Interviewer: Which surface does this nanobody cover on its target, a bacterial AsnC family transcriptional regulator?

Designer: A helical stretch and the strand beside it. Binding effects here are computational predictions, as are the structures, with no experimental measurements behind them.

Interviewer: The target sequence is: MAISAYALVRISPNKVKTVVQEARKIPGVKVVHPVTGPYDAIIYLEAADMKELGKVILAEIHGLDGVIDTTTCLVVEYD

The starting nanobody is: QVQLVESGGGLVQPGGSLRLSCAASGSTFSKIAIGWYRQAPGKQRELVAHIANEHNIYYADSVKGRFTISRDNAKNTVYLQMNSLKPEDTAVYYCNEIEWFLKIGDKYLSEPGDSWGQGTQVTVSS

Computed backbone of the complex, before any changes:
């Protein structure tokens, strides 16, 4: 069962454009928006399961130069 | 494939310090996230800290501010500096690969690698 998530990302001030550009290249990343507020970008991701999602966030997103911290919001469906 | 060996444990008084070492063999060490875990008698193993790189470091609330995890890729070693030790820190400490990790609000979800070393005993008592 596929899952959808939003990663809320804090980024070093001089690195936002670069992180956004590189994040868009990561498999599973569907949309990347730089934003105002307490975070610097919001990334929409799709993954096959929690393990795949956790690997992308740990290795690929945190691997980008300038990423300080991430918090993940899982998309939930209500009946 | 990657073999991880823990060392540096011992007997120490409350308030004391120890530095644990997690030594690895293998050429991909710099690209894997390493976690320190501990298991007290009769309890489940718990994640204490992890490091993927200098900007991706995590601590359990119970050790935050007292423990520091660091990584020396030239020596293929991850360290856990444990300060201000308490009796409740008494446990066998293990290092392992972090296969994946997510922070969802205040919750942490992760899985370690499939195999565990022998660990290193830390005992904090007077």
């Amino acid at each position: 069962m596929a899952i959808s998530a939003y990663a809320l990302v804090r980024i070093s001030p001089n690195k936002v454009k670069t992180v956004v550009q590189e994040a868009r290249k990561i498999p599973g990343v569907k949309v990347v928006h730089p934003v105002t507020g307490p975070y610097d970008a919001i990334i929409y991701l799709e993954a096959a399961d929690m393990k795949e999602l956790g690997k992308v966030i740990l290795a690929e997103i945190h691997g980008l130069d300038g990423v300080i911290d991430t918090t993940t919001c899982l998309v939930v469906e209500y009946d | 494939q990657v073999q991880l060996v823990e060392s540096g444990g011992g007997l120490v008084q409350p308030g004391g310090s120890l530095r644990l070492s997690c030594a690895a063999s293998g050429s991909t060490f710099s690209k894997i996230a390493i976690g320190w875990y501990r298991q007290a008698p009769g309890k489940q193993r718990e994640l204490v800290a992890h490091i993927a790189n200098e900007h991706n470091i995590y601590y359990a609330d119970s050790v935050k501010g007292r423990f520091t995890i660091s990584r020396d890729n030239a020596k293929n070693t991850v360290y856990l500096q444990m300060n201000s030790l308490k009796p409740e820190d008494t446990a066998v400490y293990y290092c392992n690969e972090i296969e994946w990790f997510l922070k969802i609000g205040d919750k942490y979800l992760s899985e370690p690698g499939d195999s565990w070393g022998q660990g290193t005993q830390v005992t904090v008592s007077s």

Numbering is sequential along each chain, and all mutations are in the nanobody. What about Ile104→Val in CDR3, where isoleucine packs against target Leu74?

Designer: It is predicted to be harmless, but isn't kept. Valine only grazes target Thr72, so slight shortening seems tolerable.

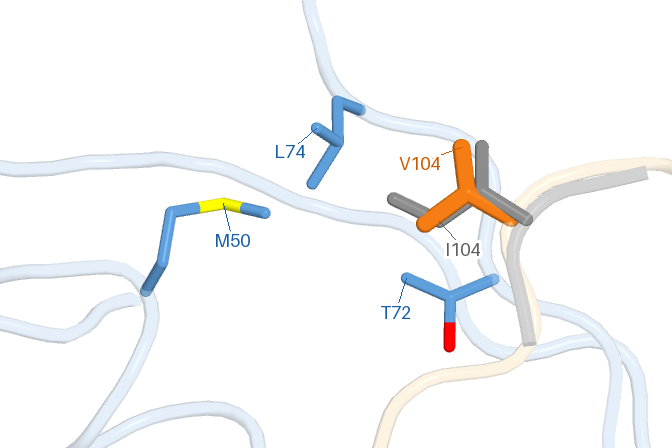
Ile104→Val near target Met50, Thr72 and Leu74, with the old side chain gray, the new one orange and target residues blue. Dashes in these pictures mark polar contacts in a single prediction; a bond that most other predictions lack is treated as absent in the text.

Interviewer: And Leu102→Phe? This CDR3 leucine nestles among target Met50, Leu53, Gly54, Ile57 and Thr72.

Designer: Computed binding goes down, and no reliable pose emerges. The ring is probably too bulky for that hydrophobic hollow.

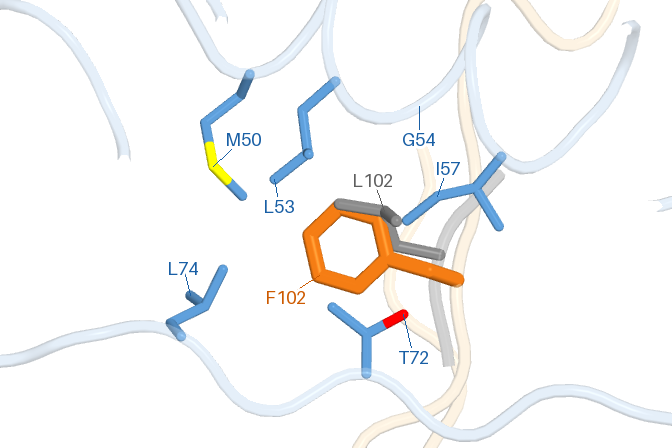
Leu102→Phe with target Met50, Leu53, Gly54, Ile57 and Thr72.

Interviewer: In CDR2, Asn56 rests against target His62. What does Asn56→Arg do?

Designer: It gives a poorer predicted binder with an uncertain placement. A long, charged side chain may fit badly here.

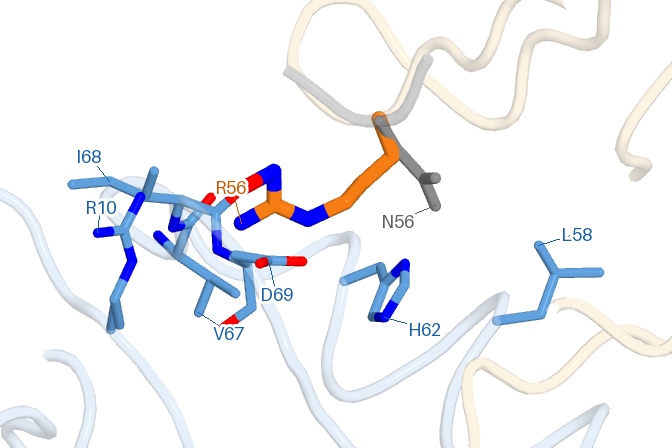
Asn56→Arg near target Arg10, His62 and Asp69.

Interviewer: Glu99 in CDR3 forms a salt bridge with target Lys51. How about Glu99→Ser?

Designer: Computed binding holds steady, and glutamate stays. Serine merely brushes target Lys55 and Leu58, suggesting that the bridge contributes little.

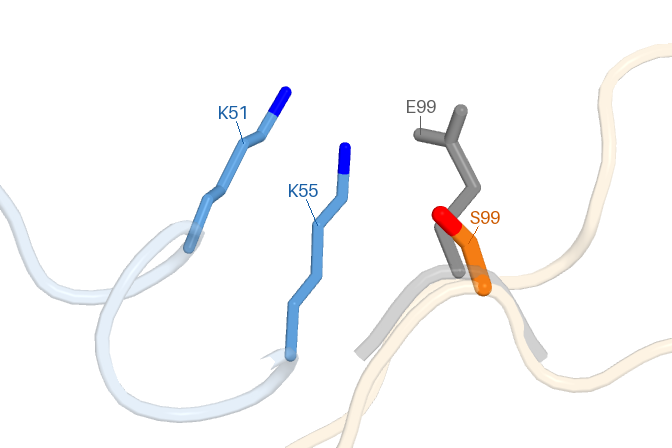
Glu99→Ser with target Lys51 and Lys55.

Interviewer: What about Phe101→Leu, where the CDR3 ring lies against target Leu58?

Designer: That is a predicted gain and becomes the current lead. Leucine keeps the same partner, so perhaps its smaller, branched shape fits the helix more comfortably.

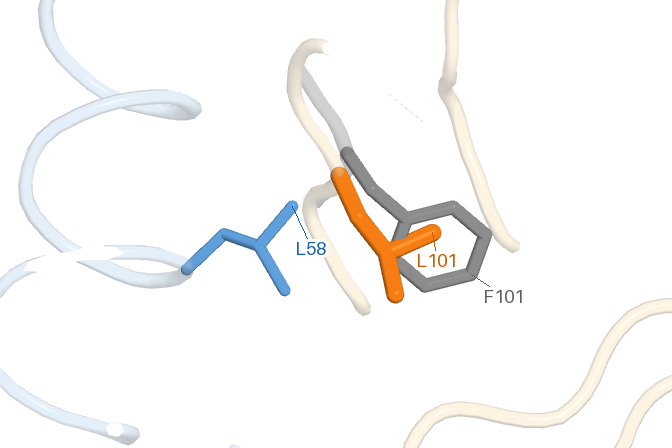
Phe101→Leu beside target Leu58.

Interviewer: Take Ala52→Leu with Leu102→Ile. Ala52 in CDR2 has no stable target contact, while Leu102 occupies the hollow.

Designer: This variant is a far better predicted binder and the new current lead. Leu52 reaches target Leu58 and His62, and Ile102 keeps the hollow's contacts except Gly54. Nanobody Asn56 gains a hydrogen bond to the backbone of target Ile68, and nanobody Trp100 meets target Met50. Added hydrophobic packing plausibly helps, but neither mutation can be credited alone.

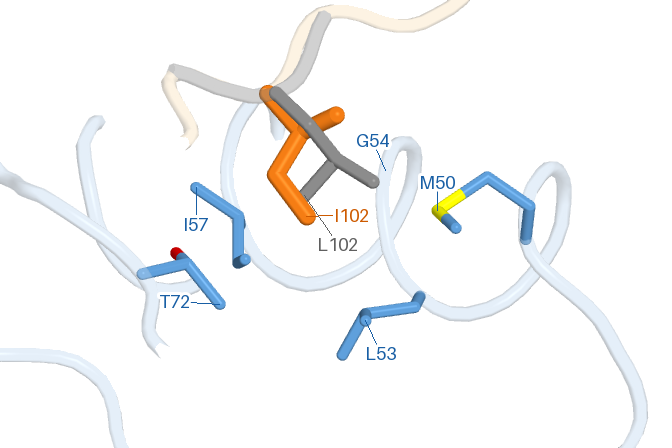
Leu102→Ile among target Met50, Leu53, Gly54, Ile57 and Thr72.

Interviewer: And Asn56→Gln with Gly105→Ala? Asn56 has that bond to target Ile68, while Gly105 in CDR3 skims target Thr71 and Thr72.

Designer: The pair is predicted to be harmful. Gln56 leans on target Asp69 in place of the hydrogen bond, and Ala105 grazes target Thr71. Either the lost bond or reduced loop flexibility could be responsible.

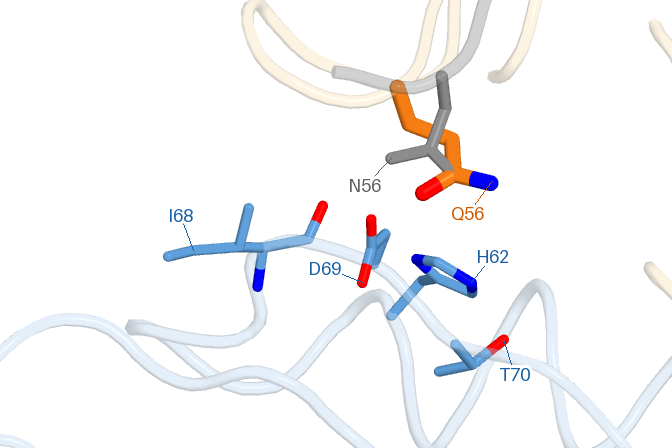
Asn56→Gln near target His62, Ile68, Asp69 and Thr70.

Interviewer: Lys103 in CDR3 makes a backbone-to-backbone hydrogen bond with target Thr72. What happens with Lys103→Gln?

Designer: Computed binding goes down. That bond survives and another forms with target Thr71, but nanobody Asn56 loses its bond to target Ile68. Lysine's charge may suit a strand carrying the acidic Asp69.

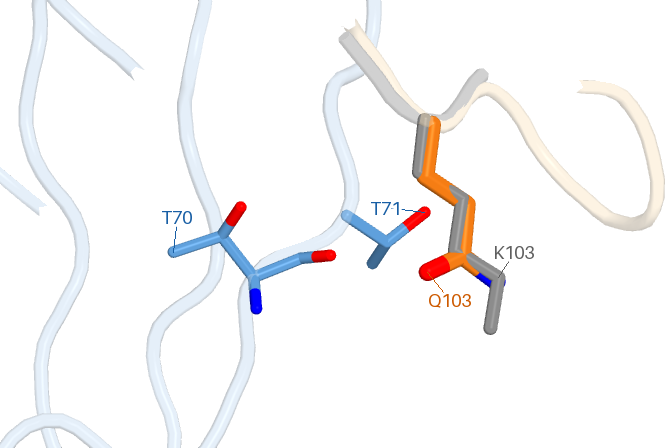
Lys103→Gln beside target Thr70 and Thr71.

Interviewer: What of Lys31→Arg in CDR1, where lysine just reaches target Gly63?

Designer: It is predicted to be neutral, so lysine remains. Arginine only brushes target Ala59, and the position looks peripheral.

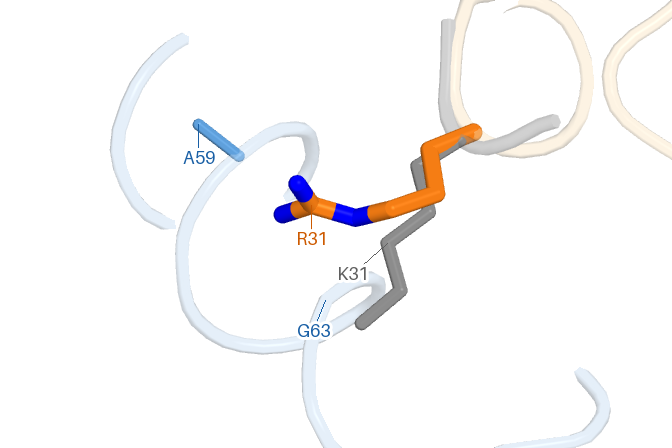
Lys31→Arg near target Ala59 and Gly63.

Interviewer: Also in CDR1, Ala33 sits against target Leu58. How does Ala33→Ile fare?

Designer: It brings a large predicted loss. The Leu58 contact persists, but nanobody Trp100 leaves target Met50 while nanobody Ile102 picks up target Gly54. The extra bulk may shift how CDR3 is seated.

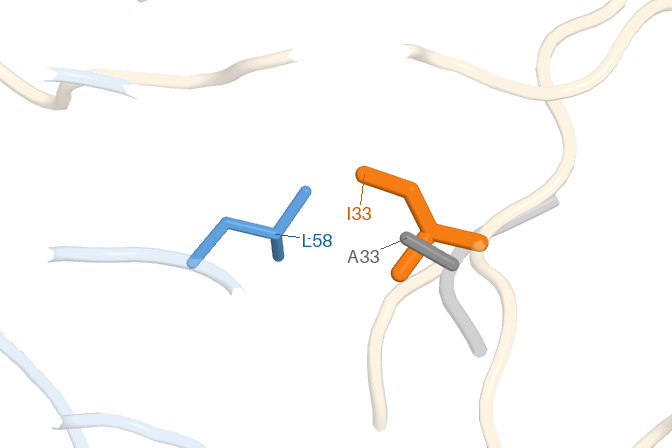
Ala33→Ile beside target Leu58.

Interviewer: And Ile98→Leu in CDR3? In the current lead, isoleucine has only glancing contact with target Leu58.

Designer: Computed binding goes up, and this becomes the current lead. Leucine's contact is just as faint, but nanobody Asn53 gains a hydrogen bond to the backbone of target Ile68, while nanobody Ile102 loses target Met50. The benefit may come indirectly, through loop positioning.

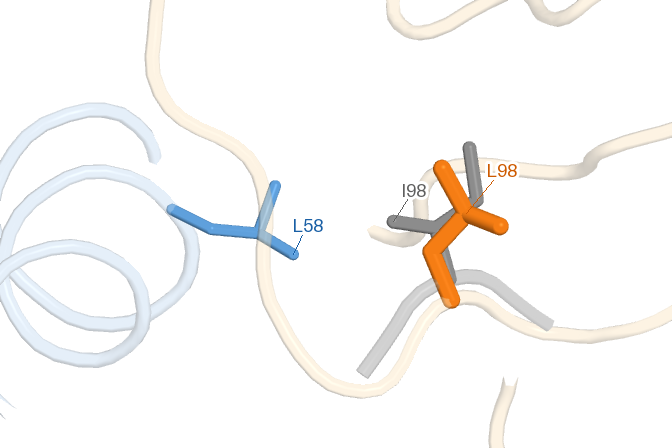
Ile98→Leu near target Leu58.

Interviewer: What about Gly105→Tyr, at the glycine skimming target Thr71 and Thr72?

Designer: That makes a much poorer predicted binder. Tyrosine still hardly engages either threonine. Nanobody Lys103 gains a salt bridge with target Asp69, but nanobody Ile104 loses its packing against target Met50. The loop may need glycine's small size or flexibility.

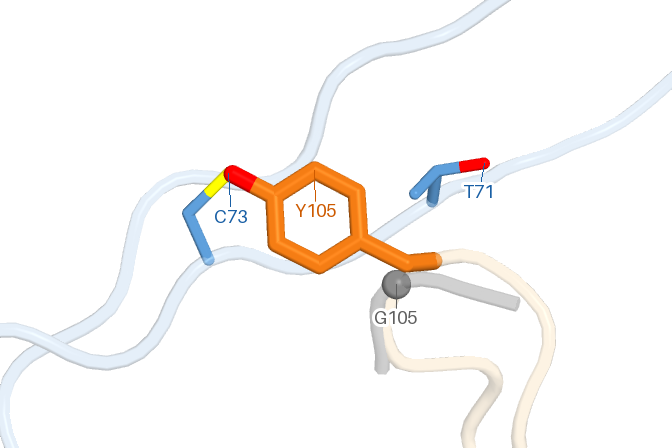
Gly105→Tyr near target Thr71 and Cys73.

Interviewer: In CDR2, Asn53 bonds to the backbone of target Ile68. What does Asn53→Pro do?

Designer: Computed binding goes down sharply. Proline has no lasting target contact, although nanobody Leu101 gains a backbone bond with target Gly54 and nanobody Lys103 bridges to target Asp69. Proline cannot donate a hydrogen bond and may also distort CDR2.

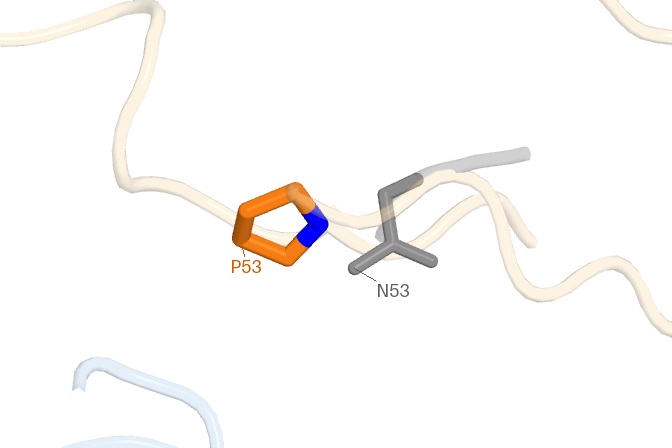
Asn53→Pro, with the old binder laid onto the new pose and no target residue near enough to draw.

Interviewer: Asn56 now only brushes target His62, Ile68 and Asp69. How does Asn56→Arg fare in this setting?

Designer: It is predicted to be very harmful, even though arginine forms a salt bridge with target Asp69 and bonds to the backbone of target Thr70. Those contacts don't explain the loss. Every variant with a longer residue here fares worse, hinting at limited room.

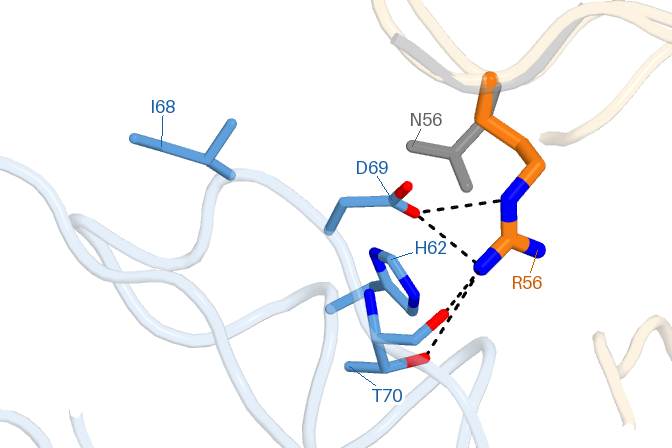
Asn56→Arg with target His62, Ile68, Asp69 and Thr70.

Interviewer: And Gly105→Trp, at the same glycine beside target Thr71 and Thr72?

Designer: The result is a predicted loss. Tryptophan packs against target Leu8, Thr71 and Cys73, with a backbone hydrogen bond to Thr71. Nanobody Ile102 regains target Met50, and nanobody Lys103 bonds to target Asp69 and Thr71. Yet nanobody Ile104 leaves target Met50, as with tyrosine, so rearranging the loop may cost more than the additions repay.

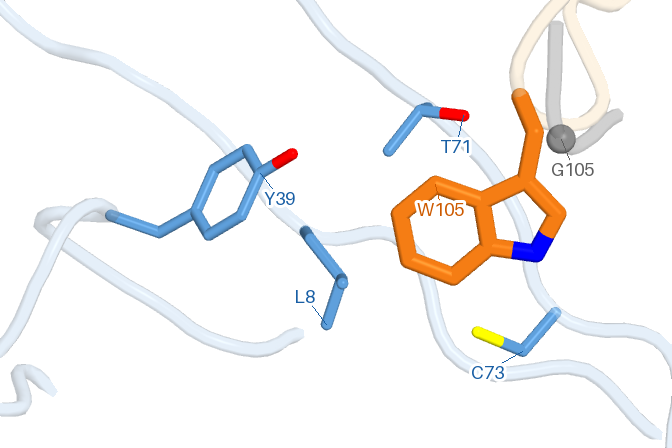
Gly105→Trp among target Leu8, Tyr39, Thr71 and Cys73.

Interviewer: Leu52 covers target Leu58 and His62. What about Leu52→Tyr?

Designer: It is a poorer predicted binder. Tyrosine touches the same two residues, so the contacts offer no explanation, though its rigid ring may fit less snugly.

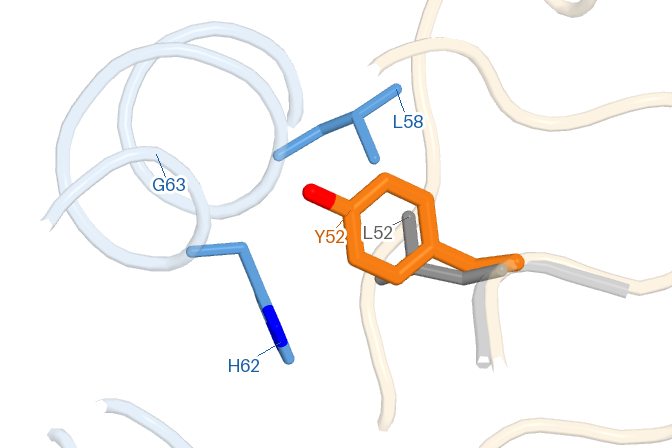
Leu52→Tyr near target Leu58, His62 and Gly63.

Interviewer: And Ile102→Ser, where isoleucine lies against target Leu53, Ile57 and Thr72?

Designer: That is a large predicted loss, with no dependable pose. Small, polar serine probably leaves the hydrophobic hollow unfilled.

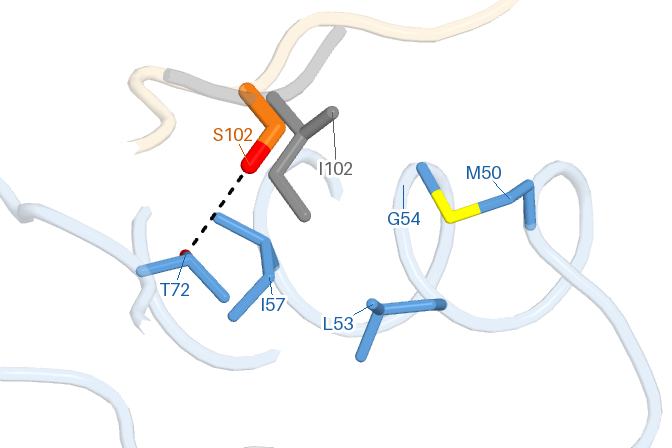
Ile102→Ser with target Met50, Leu53, Gly54, Ile57 and Thr72.

Interviewer: Glu111 in CDR3 lightly contacts target Lys51. What happens with Glu111→Gly?

Designer: It is predicted to be helpful and joins the current lead. Glycine makes no consistent contact itself. However, nanobody Glu99 packs against target Lys51, nanobody Leu101 gains a backbone bond with target Gly54, and nanobody Ile102 recovers target Met50. Added flexibility may let CDR3 settle against the helix.

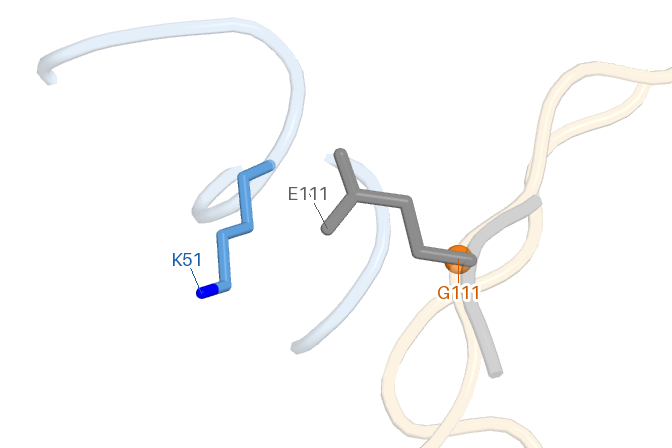
Glu111→Gly near target Lys51.

Interviewer: What about Ile104→Pro? The isoleucine rests on target Met50 and Leu74.

Designer: Computed binding goes down steeply, and the pose becomes unreliable. Valine is tolerated here, so proline's backbone constraint may be the trouble, right beside the bond from nanobody Lys103 to the target strand.

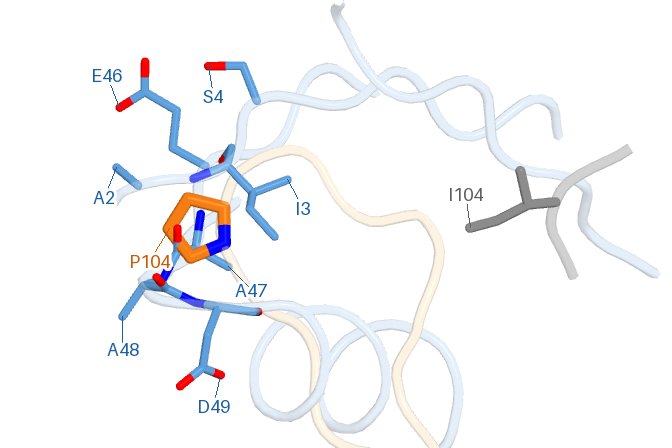
Ile104→Pro, laid onto the earlier design's pose, with target Ile3, Ser4, Glu46 and Asp49 among the residues drawn.

Interviewer: Which design comes out best overall?

Designer: The one carrying Ala52→Leu, Ile98→Leu, Phe101→Leu, Leu102→Ile and Glu111→Gly. It is a far better predicted binder than the start, with a confidently modelled interface.

Its sequence is: QVQLVESGGGLVQPGGSLRLSCAASGSTFSKIAIGWYRQAPGKQRELVAHILNEHNIYYADSVKGRFTISRDNAKNTVYLQMNSLKPEDTAVYYCNELEWLIKIGDKYLSGPGDSWGQGTQVTVSS

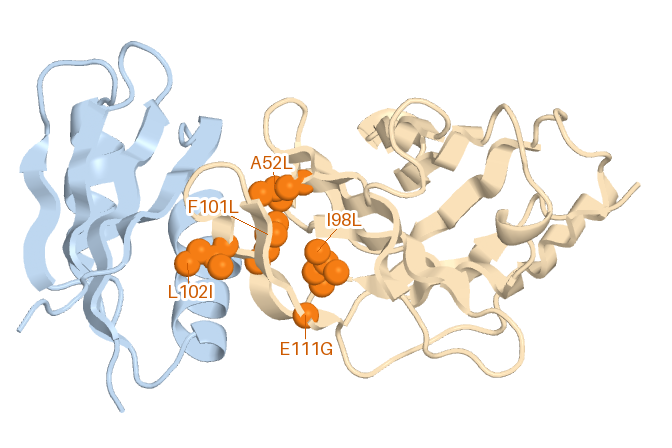
The whole final complex, with the target pale blue, the binder pale orange and side chains that differ from the start as orange spheres.

Interviewer: So what does this target want from a binder?

Designer: The predictions favor medium-sized aliphatic side chains on its hydrophobic surface. Nanobody Ile102 fills the hollow formed by target Met50, Leu53, Ile57 and Thr72, while Trp100 and Ile104 help cover target Met50. Around target Leu58, the preferred arrangement is leucine at nanobody positions 52, 98 and 101, with a small alanine at 33.

They also favor hydrogen bonds to the target's backbone, from nanobody Asn53 to target Ile68 and from the backbone of nanobody Lys103 to target Thr72. That lysine also pairs with target Asp69, whereas nanobody Glu99's charge seems dispensable. Glycine is preferred at nanobody positions 105 and 111.

In the nanobody, the predictions argue against aromatic rings at 52, 102 and 105, serine at 102, extra bulk at 33 or 56, and proline at 53 or 104. Extra contacts alone don't ensure a predicted gain, probably because they can disturb how the loops sit on the target.